# Substitutions in a nanobody against a retrotransposon gag domain-containing protein

A helical glutamate, flanked by valine, leucine and alanine side chains, marks the middle of the site studied here. The target is a retrotransposon gag domain-containing protein from Aromia moschata, possibly a single domain of it, and the binder is a nanobody. All structures and binding outcomes are predicted, with no affinity measurements behind them.

Target sequence: MATSLVISLRGQALEILQSIPEEQQNDYDRIVGSLEIKYGHKYLRQLYQSQIKSRQQRSNESLQEYEADIEQLVHLAYPQAPKDFLEQISIHTFIDELVDTEMQQALRLGRHTQVRVSDALVAALEFKAAKEASRSYKSRRCLNKRA

Starting nanobody: QVQLVESGGGLVQAGGSLRLSCAASGRTFSTIFMGWFRQAQGKEREFVATINWRSGNAYYTNSVKGRFTISRDDATNTVYLQMNSLKPEDTAIYYCAALVRISGDSLMSPRTYDYWGQGTQVTVSS

Predicted complex (target, then binder):
Amino acid sequence: MATSLVISLRGQALEILQSIPEEQQNDYDRIVGSLEIKYGHKYLRQLYQSQIKSRQQRSNESLQEYEADIEQLVHLAYPQAPKDFLEQISIHTFIDELVDTEMQQALRLGRHTQVRVSDALVAALEFKAAKEASRSYKSRRCLNKRA
Amino acid sequence: QVQLVESGGGLVQAGGSLRLSCAASGRTFSTIFMGWFRQAQGKEREFVATINWRSGNAYYTNSVKGRFTISRDDATNTVYLQMNSLKPEDTAIYYCAALVRISGDSLMSPRTYDYWGQGTQVTVSS
């Protein structure tokens, strides 16, 4: 989506956004095309690679939104790489900056089982399910004993 | 693209058992999770159980742990919910759900699931 690219843009690239008509600034292909004209393919790949290194899960960002943005950035950063390589980079990037540090630790322990980034996302959802079930159980037991 | 049909509901006395089935048809090869939700009269649909199709890992809401078991049969694309030690509080319409594309943030949320069955009534008399 164009939103992820726009959020990732920094200083020097922001001037290109000002040259694109406002109603077209969410047009991913138009934004990418203007950047390629201005900077060339090699510089853009380095820019996307830098964006990956600084990408952090935001507190208001769902796991699915975070994962989807990472996949998009990784494909832009390494357009010639084999699919297996892209998956490994996506998994590493996804886990590295998860906002939930307990989840991050759990996923790192299971890292060897993750072949696709969707495996990491599934593992994150399972971690949440296990954690939520445990919390609800403990709260109900405490309330029952005090009643 | 995926059609879910529940069966096995009915009337049962408290302490009894019931097994629900959910047969999936259509483009089922991409199924990631299948699960069960329930809706009692006047309440919102609530999570009961879900199973990771590939791994067989299962997750349950606390009120059914130890009493309900979710399982799957890959050969028939069917998920089961074995319900033992049934209580009047278990009375609800039970819905089968399938997650094919991850678009939500919680396996316990109905919004995370892409496809739903029509539901089957389970009534537990005291």

Numbering runs sequentially along each chain rather than following an antibody scheme. The central glutamate is target E126, which the starting nanobody surrounds with F33 from CDR1, N52 and Y59 from CDR2, and L107 from CDR3. Every substitution is in the nanobody, and each mutant is made from and compared with the best design so far.

## Y59I

With Y59I, predicted binding is stronger. The tyrosine hydrogen-bonds to target E126 and lies against E126 and A129. Isoleucine gives up the bond but touches both residues, and nanobody N52 settles against E126. A compact hydrophobic group appears to suit this surface better than a ring with a hydroxyl. The substitution is kept.

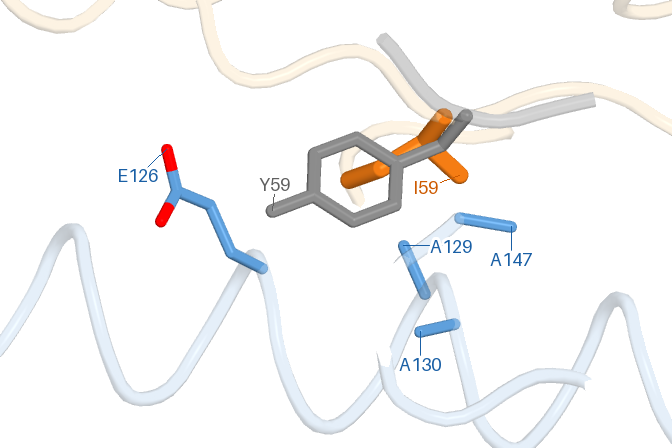
Y59I near target E126, A129 and A130, with the old side chain in gray, the new one in orange and target residues in blue. Dashes in these pictures mark polar contacts in a single prediction; the text goes by what most predictions agree on, which may be fewer bonds.

## F33K

F33K ranks far worse. Phenylalanine covers target V122 and E126, whereas the lysine mutant cannot be placed reliably on the target. A positive charge might seem to suit E126, but a flexible chain is probably a poor replacement for the broad nonpolar ring.

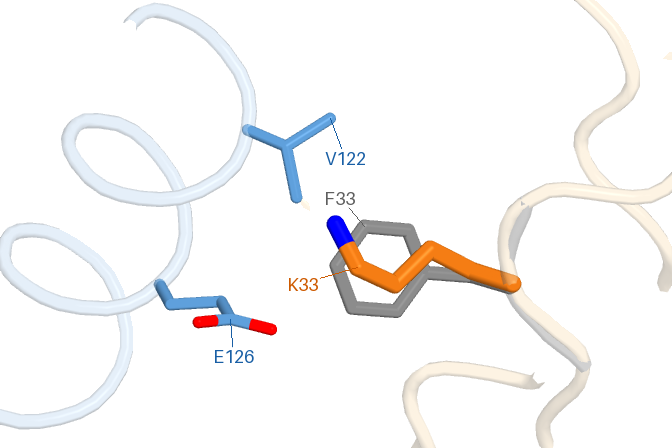
F33K laid onto the earlier design's pose, beside target V122 and E126.

## R54Y

Computed binding goes down with R54Y. The CDR2 arginine forms a salt bridge with target D119, while tyrosine finds no lasting partner, and nanobody N52 loses its packing against E126. Either the missing charge or the rigid ring could be responsible.

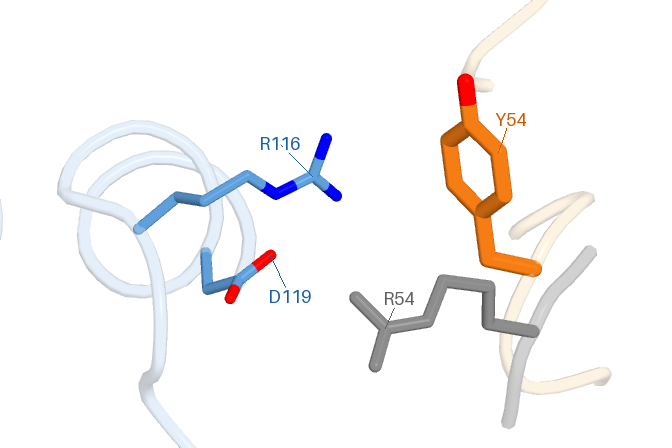
R54Y with target R116 and D119.

## F33N

F33N underperforms by a wide margin in silico. The ring's contacts with target V122 and E126 give way to a complex with no dependable orientation. That a small neutral amide fares like lysine suggests that the loss of the hydrophobic ring is what matters.

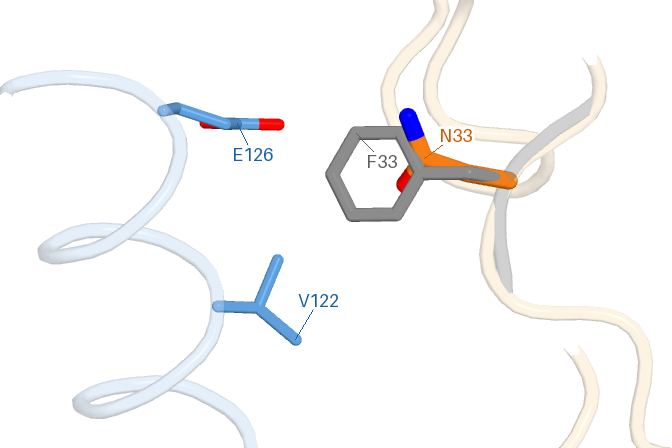
F33N superimposed on the earlier design's pose, with target V122 and E126.

## I59Y + I102T

The modelled interaction gets weaker with I59Y + I102T. Tyrosine regains its hydrogen bond to target E126 and also reaches A130. In CDR3, I102 rests on target L121 and L125, but threonine leaves these leucines for S118, while the backbone of nanobody G104 bonds to target Q64. Lost hydrophobic contact may contribute, although its effect cannot be separated from the return of tyrosine.

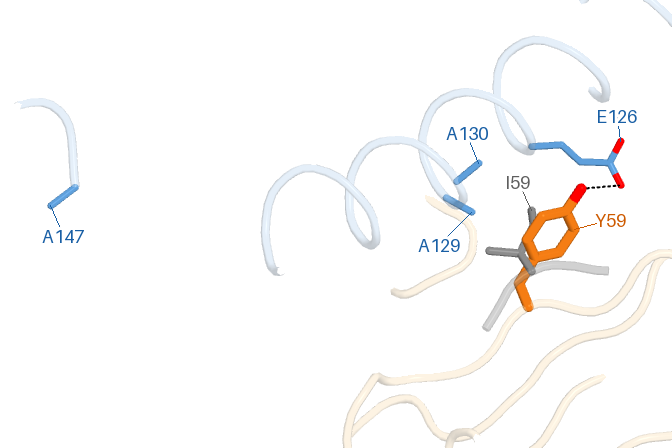
I59Y, from the I59Y + I102T mutant, near target E126, A129 and A130.

## S55T + S103T

S55T + S103T ranks better. As serine or threonine, position 55 only grazes target E126 and position 103 only grazes target Q64. Nanobody I102 gains contact with Q64 and framework N62 with target Y137, while N52 loses packing against E126. The branched threonines may adjust the loops, but the contacts do not show which one helps. Both are carried forward.

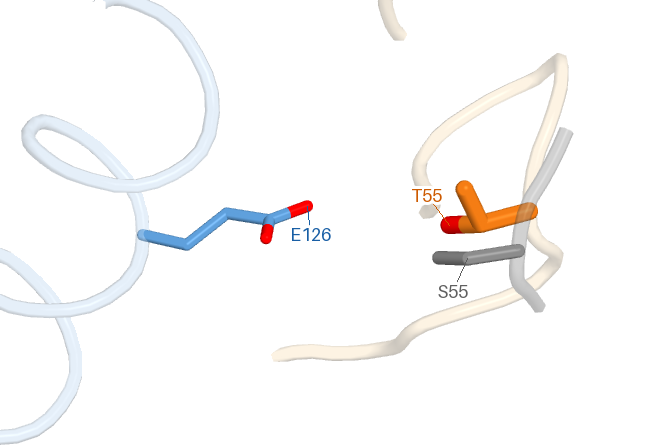
S55T, from the S55T + S103T mutant, beside target E126.

## M108V

M108V outperforms the best design so far in silico. Valine meets the same target residues as methionine, A129 and E132, and nanobody N62 loses a hydrogen bond to the target's A133 backbone. The contacts alone do not explain the gain, though a short, less flexible hydrophobic side chain may sit more easily against the helix. V108 is retained.

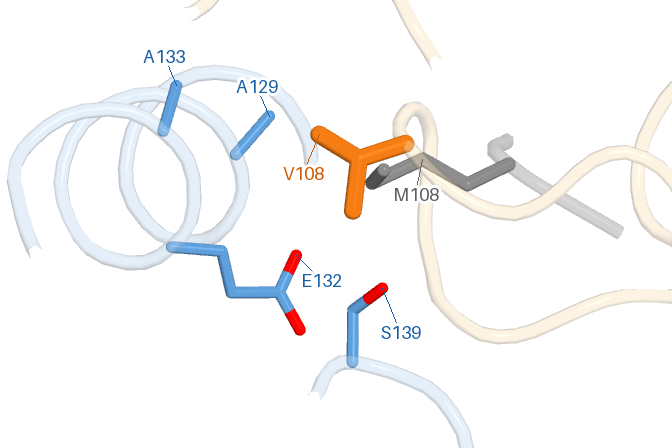
M108V with target A129, E132 and A133.

## R54T

Predicted binding is essentially unchanged by R54T. Threonine makes no persistent target contact, so the salt bridge to target D119 disappears, as does the unfavorable proximity to target R116. These effects may cancel. The salt bridge thus seems dispensable, and the earlier tyrosine result may owe more to bulk or shape. R54 stays.

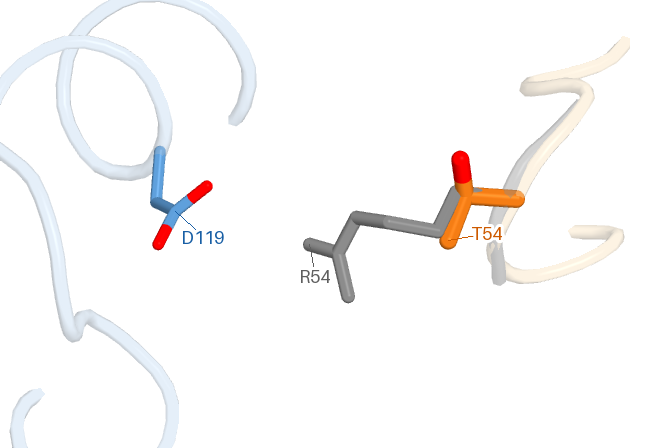
R54T beside target D119.

## D105G

For D105G, computed binding goes down. The CDR3 aspartate touches target S62, hydrogen-bonds to the L63 backbone and holds K128 through a salt bridge and a backbone hydrogen bond. Glycine loses this network and merely brushes target L125. Nanobody I102 also leaves target L121, and a new bond from nanobody N57 to E126 apparently does not compensate.

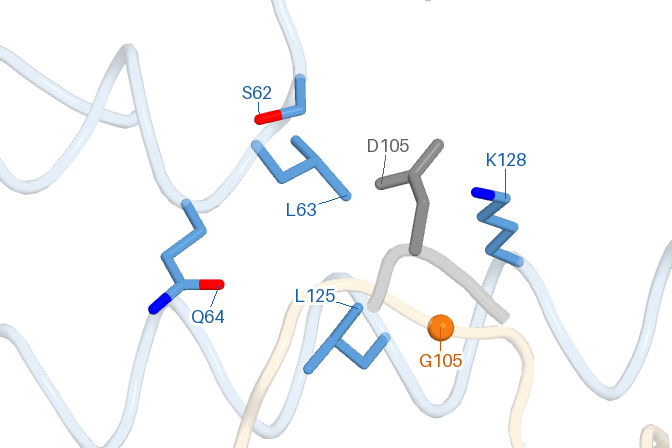
D105G among target S62, L63, Q64, L125 and K128.

## D105M

Predicted binding is much weaker with D105M. Methionine makes only glancing contact with target L125 and K128 in place of the aspartate's network, although the nanobody's G104 backbone gains a bond to target Q64. Together with glycine, this suggests that the position needs the carboxylate's charge and hydrogen bonding, which bulk cannot replace.

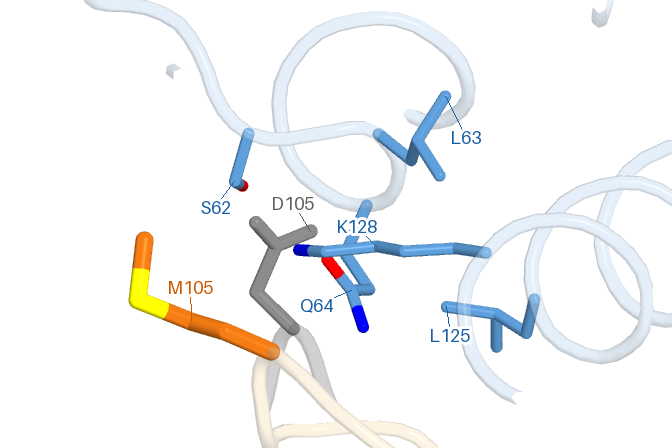
D105M with target S62, L63, Q64, L125 and K128.

## V108Q

V108Q ranks far worse. Glutamine stays against target A129 and hydrogen-bonds to its backbone, and nanobody N62 regains its bond to target A133, but valine's contact with E132 is lost. The added bonds probably fail to repay the cost of placing a longer, polar side chain on a spot suited to nonpolar contact.

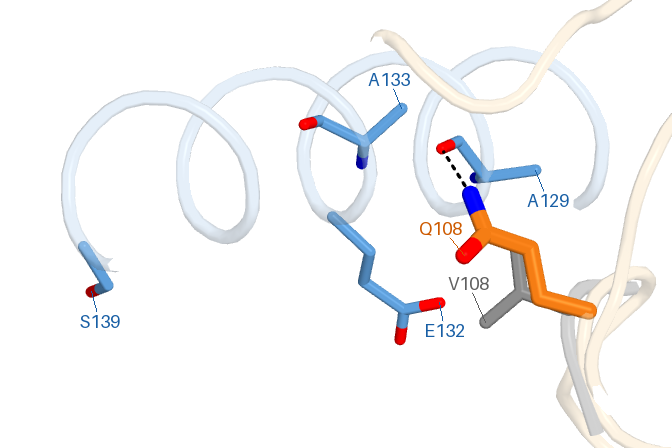
V108Q near target A129, E132 and A133.

## I59Y + S106D

The modelled interaction gets much weaker with I59Y + S106D. Tyrosine touches target E126 and A130 but not A129. Nanobody S106 hydrogen-bonds to target E132, whereas aspartate brings a like charge close to it. Nanobody V108 also loses E132, and D105 trades its backbone bond to K128 for contacts with target L63 and Q64. Repulsion is plausible, but the tyrosine may account for much of the drop.

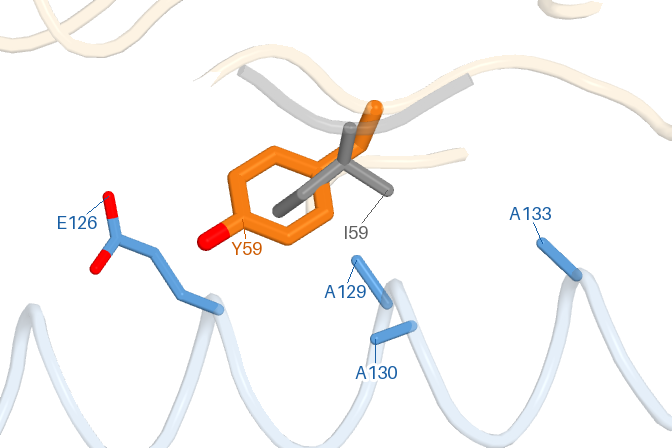
I59Y, from the I59Y + S106D mutant, with target E126, A129, A130 and A133.

## T55I

T55I underperforms in silico. Threonine lies just within reach of target E126, and isoleucine has no consistent target contact. So small a contact change explains little, though a small hydroxyl-bearing residue may suit this edge of CDR2 better.

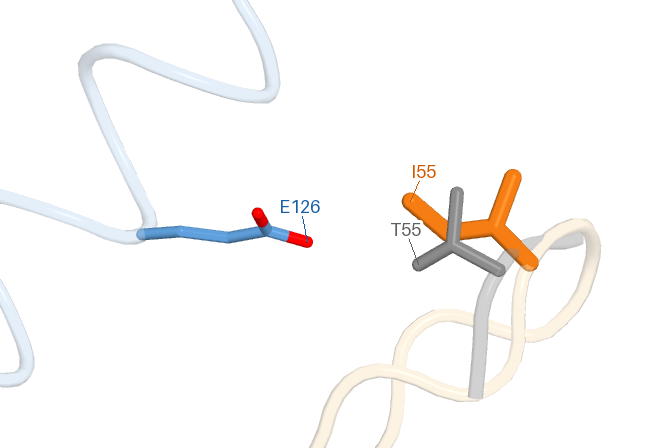
T55I beside target E126.

## I59Y

With I59Y alone, computed binding falls sharply. Tyrosine keeps the isoleucine's contacts with target E126 and A129 and adds A130, but forms no hydrogen bond to E126. Nanobody V108 loses both A129 and E132, suggesting that the ring disturbs its neighbor's fit. This substitution could by itself explain the outcome of I59Y + S106D.

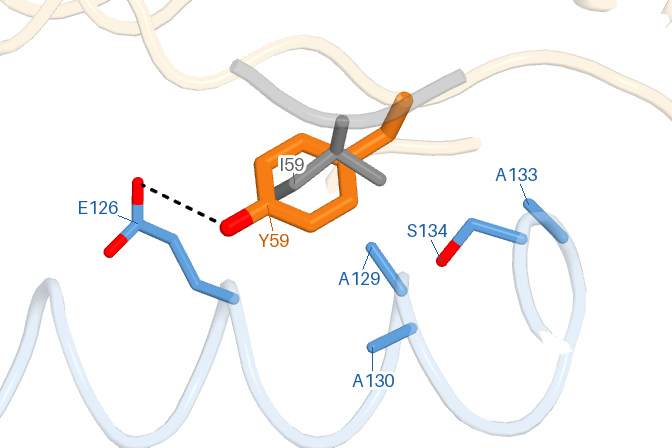
I59Y with target E126, A129, A130, A133 and S134.

## S106N

S106N ranks worse. Asparagine only skims target E132, losing the serine's hydrogen bond. Nanobody D105 gains contacts with target L63, Q64 and L125 but loses its backbone bond to K128, as in the mutant containing S106D. Serine's small size probably lets it reach E132 without shifting the loop.

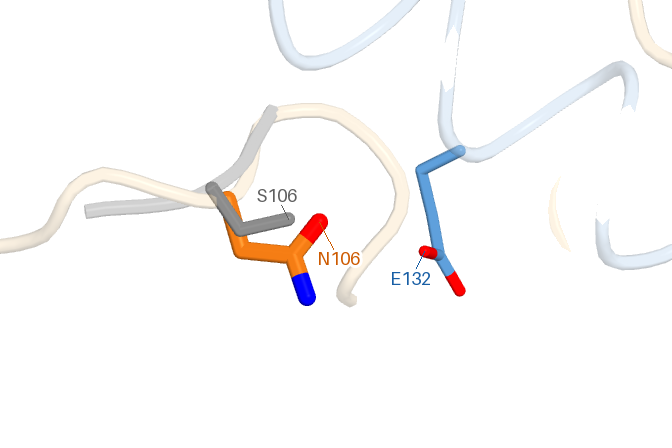
S106N beside target E132.

## Final design and site preferences

The best design overall carries S55T + Y59I + S103T + M108V. It ranks far better than the starting nanobody, and its interface is predicted with confidence.

Final nanobody: QVQLVESGGGLVQAGGSLRLSCAASGRTFSTIFMGWFRQAQGKEREFVATINWRTGNAIYTNSVKGRFTISRDDATNTVYLQMNSLKPEDTAIYYCAALVRITGDSLVSPRTYDYWGQGTQVTVSS

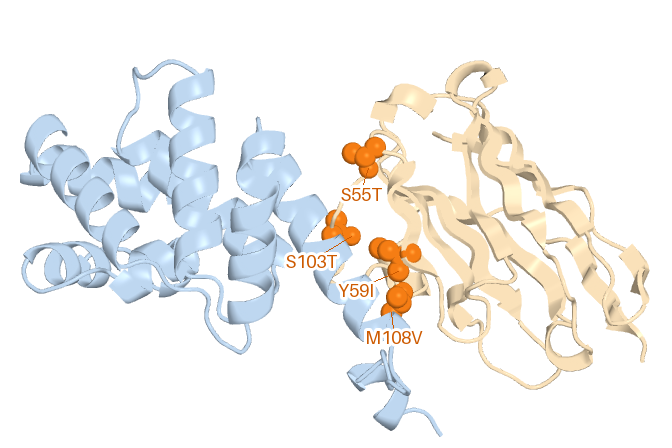
The final complex, with the target in pale blue, the nanobody in pale orange and side chains that differ from the start as orange spheres.

The predictions favor hydrophobic coverage of the target helix around E126: the F33 ring over V122 and E126, and compact branched side chains, I59 and V108, around A129. Nanobody I102 and L107 extend this coverage to target L121 and L125, though neither is varied alone.

The favored polar contacts are nanobody D105 with target K128 and the L63 backbone, and S106 with target E132. Nanobody N52 also bonds to E126 but is untested. At the margins, the threonine pair at 55 and 103 is preferred, and position 54 accepts arginine or threonine.

The predictions argue against lysine or asparagine at nanobody position 33, tyrosine at 54 or 59, isoleucine at 55, removal of the carboxylate at 105, enlargement of 106 and glutamine at 108. At positions 59 and 108, they favor a compact nonpolar fit over an extra hydrogen bond.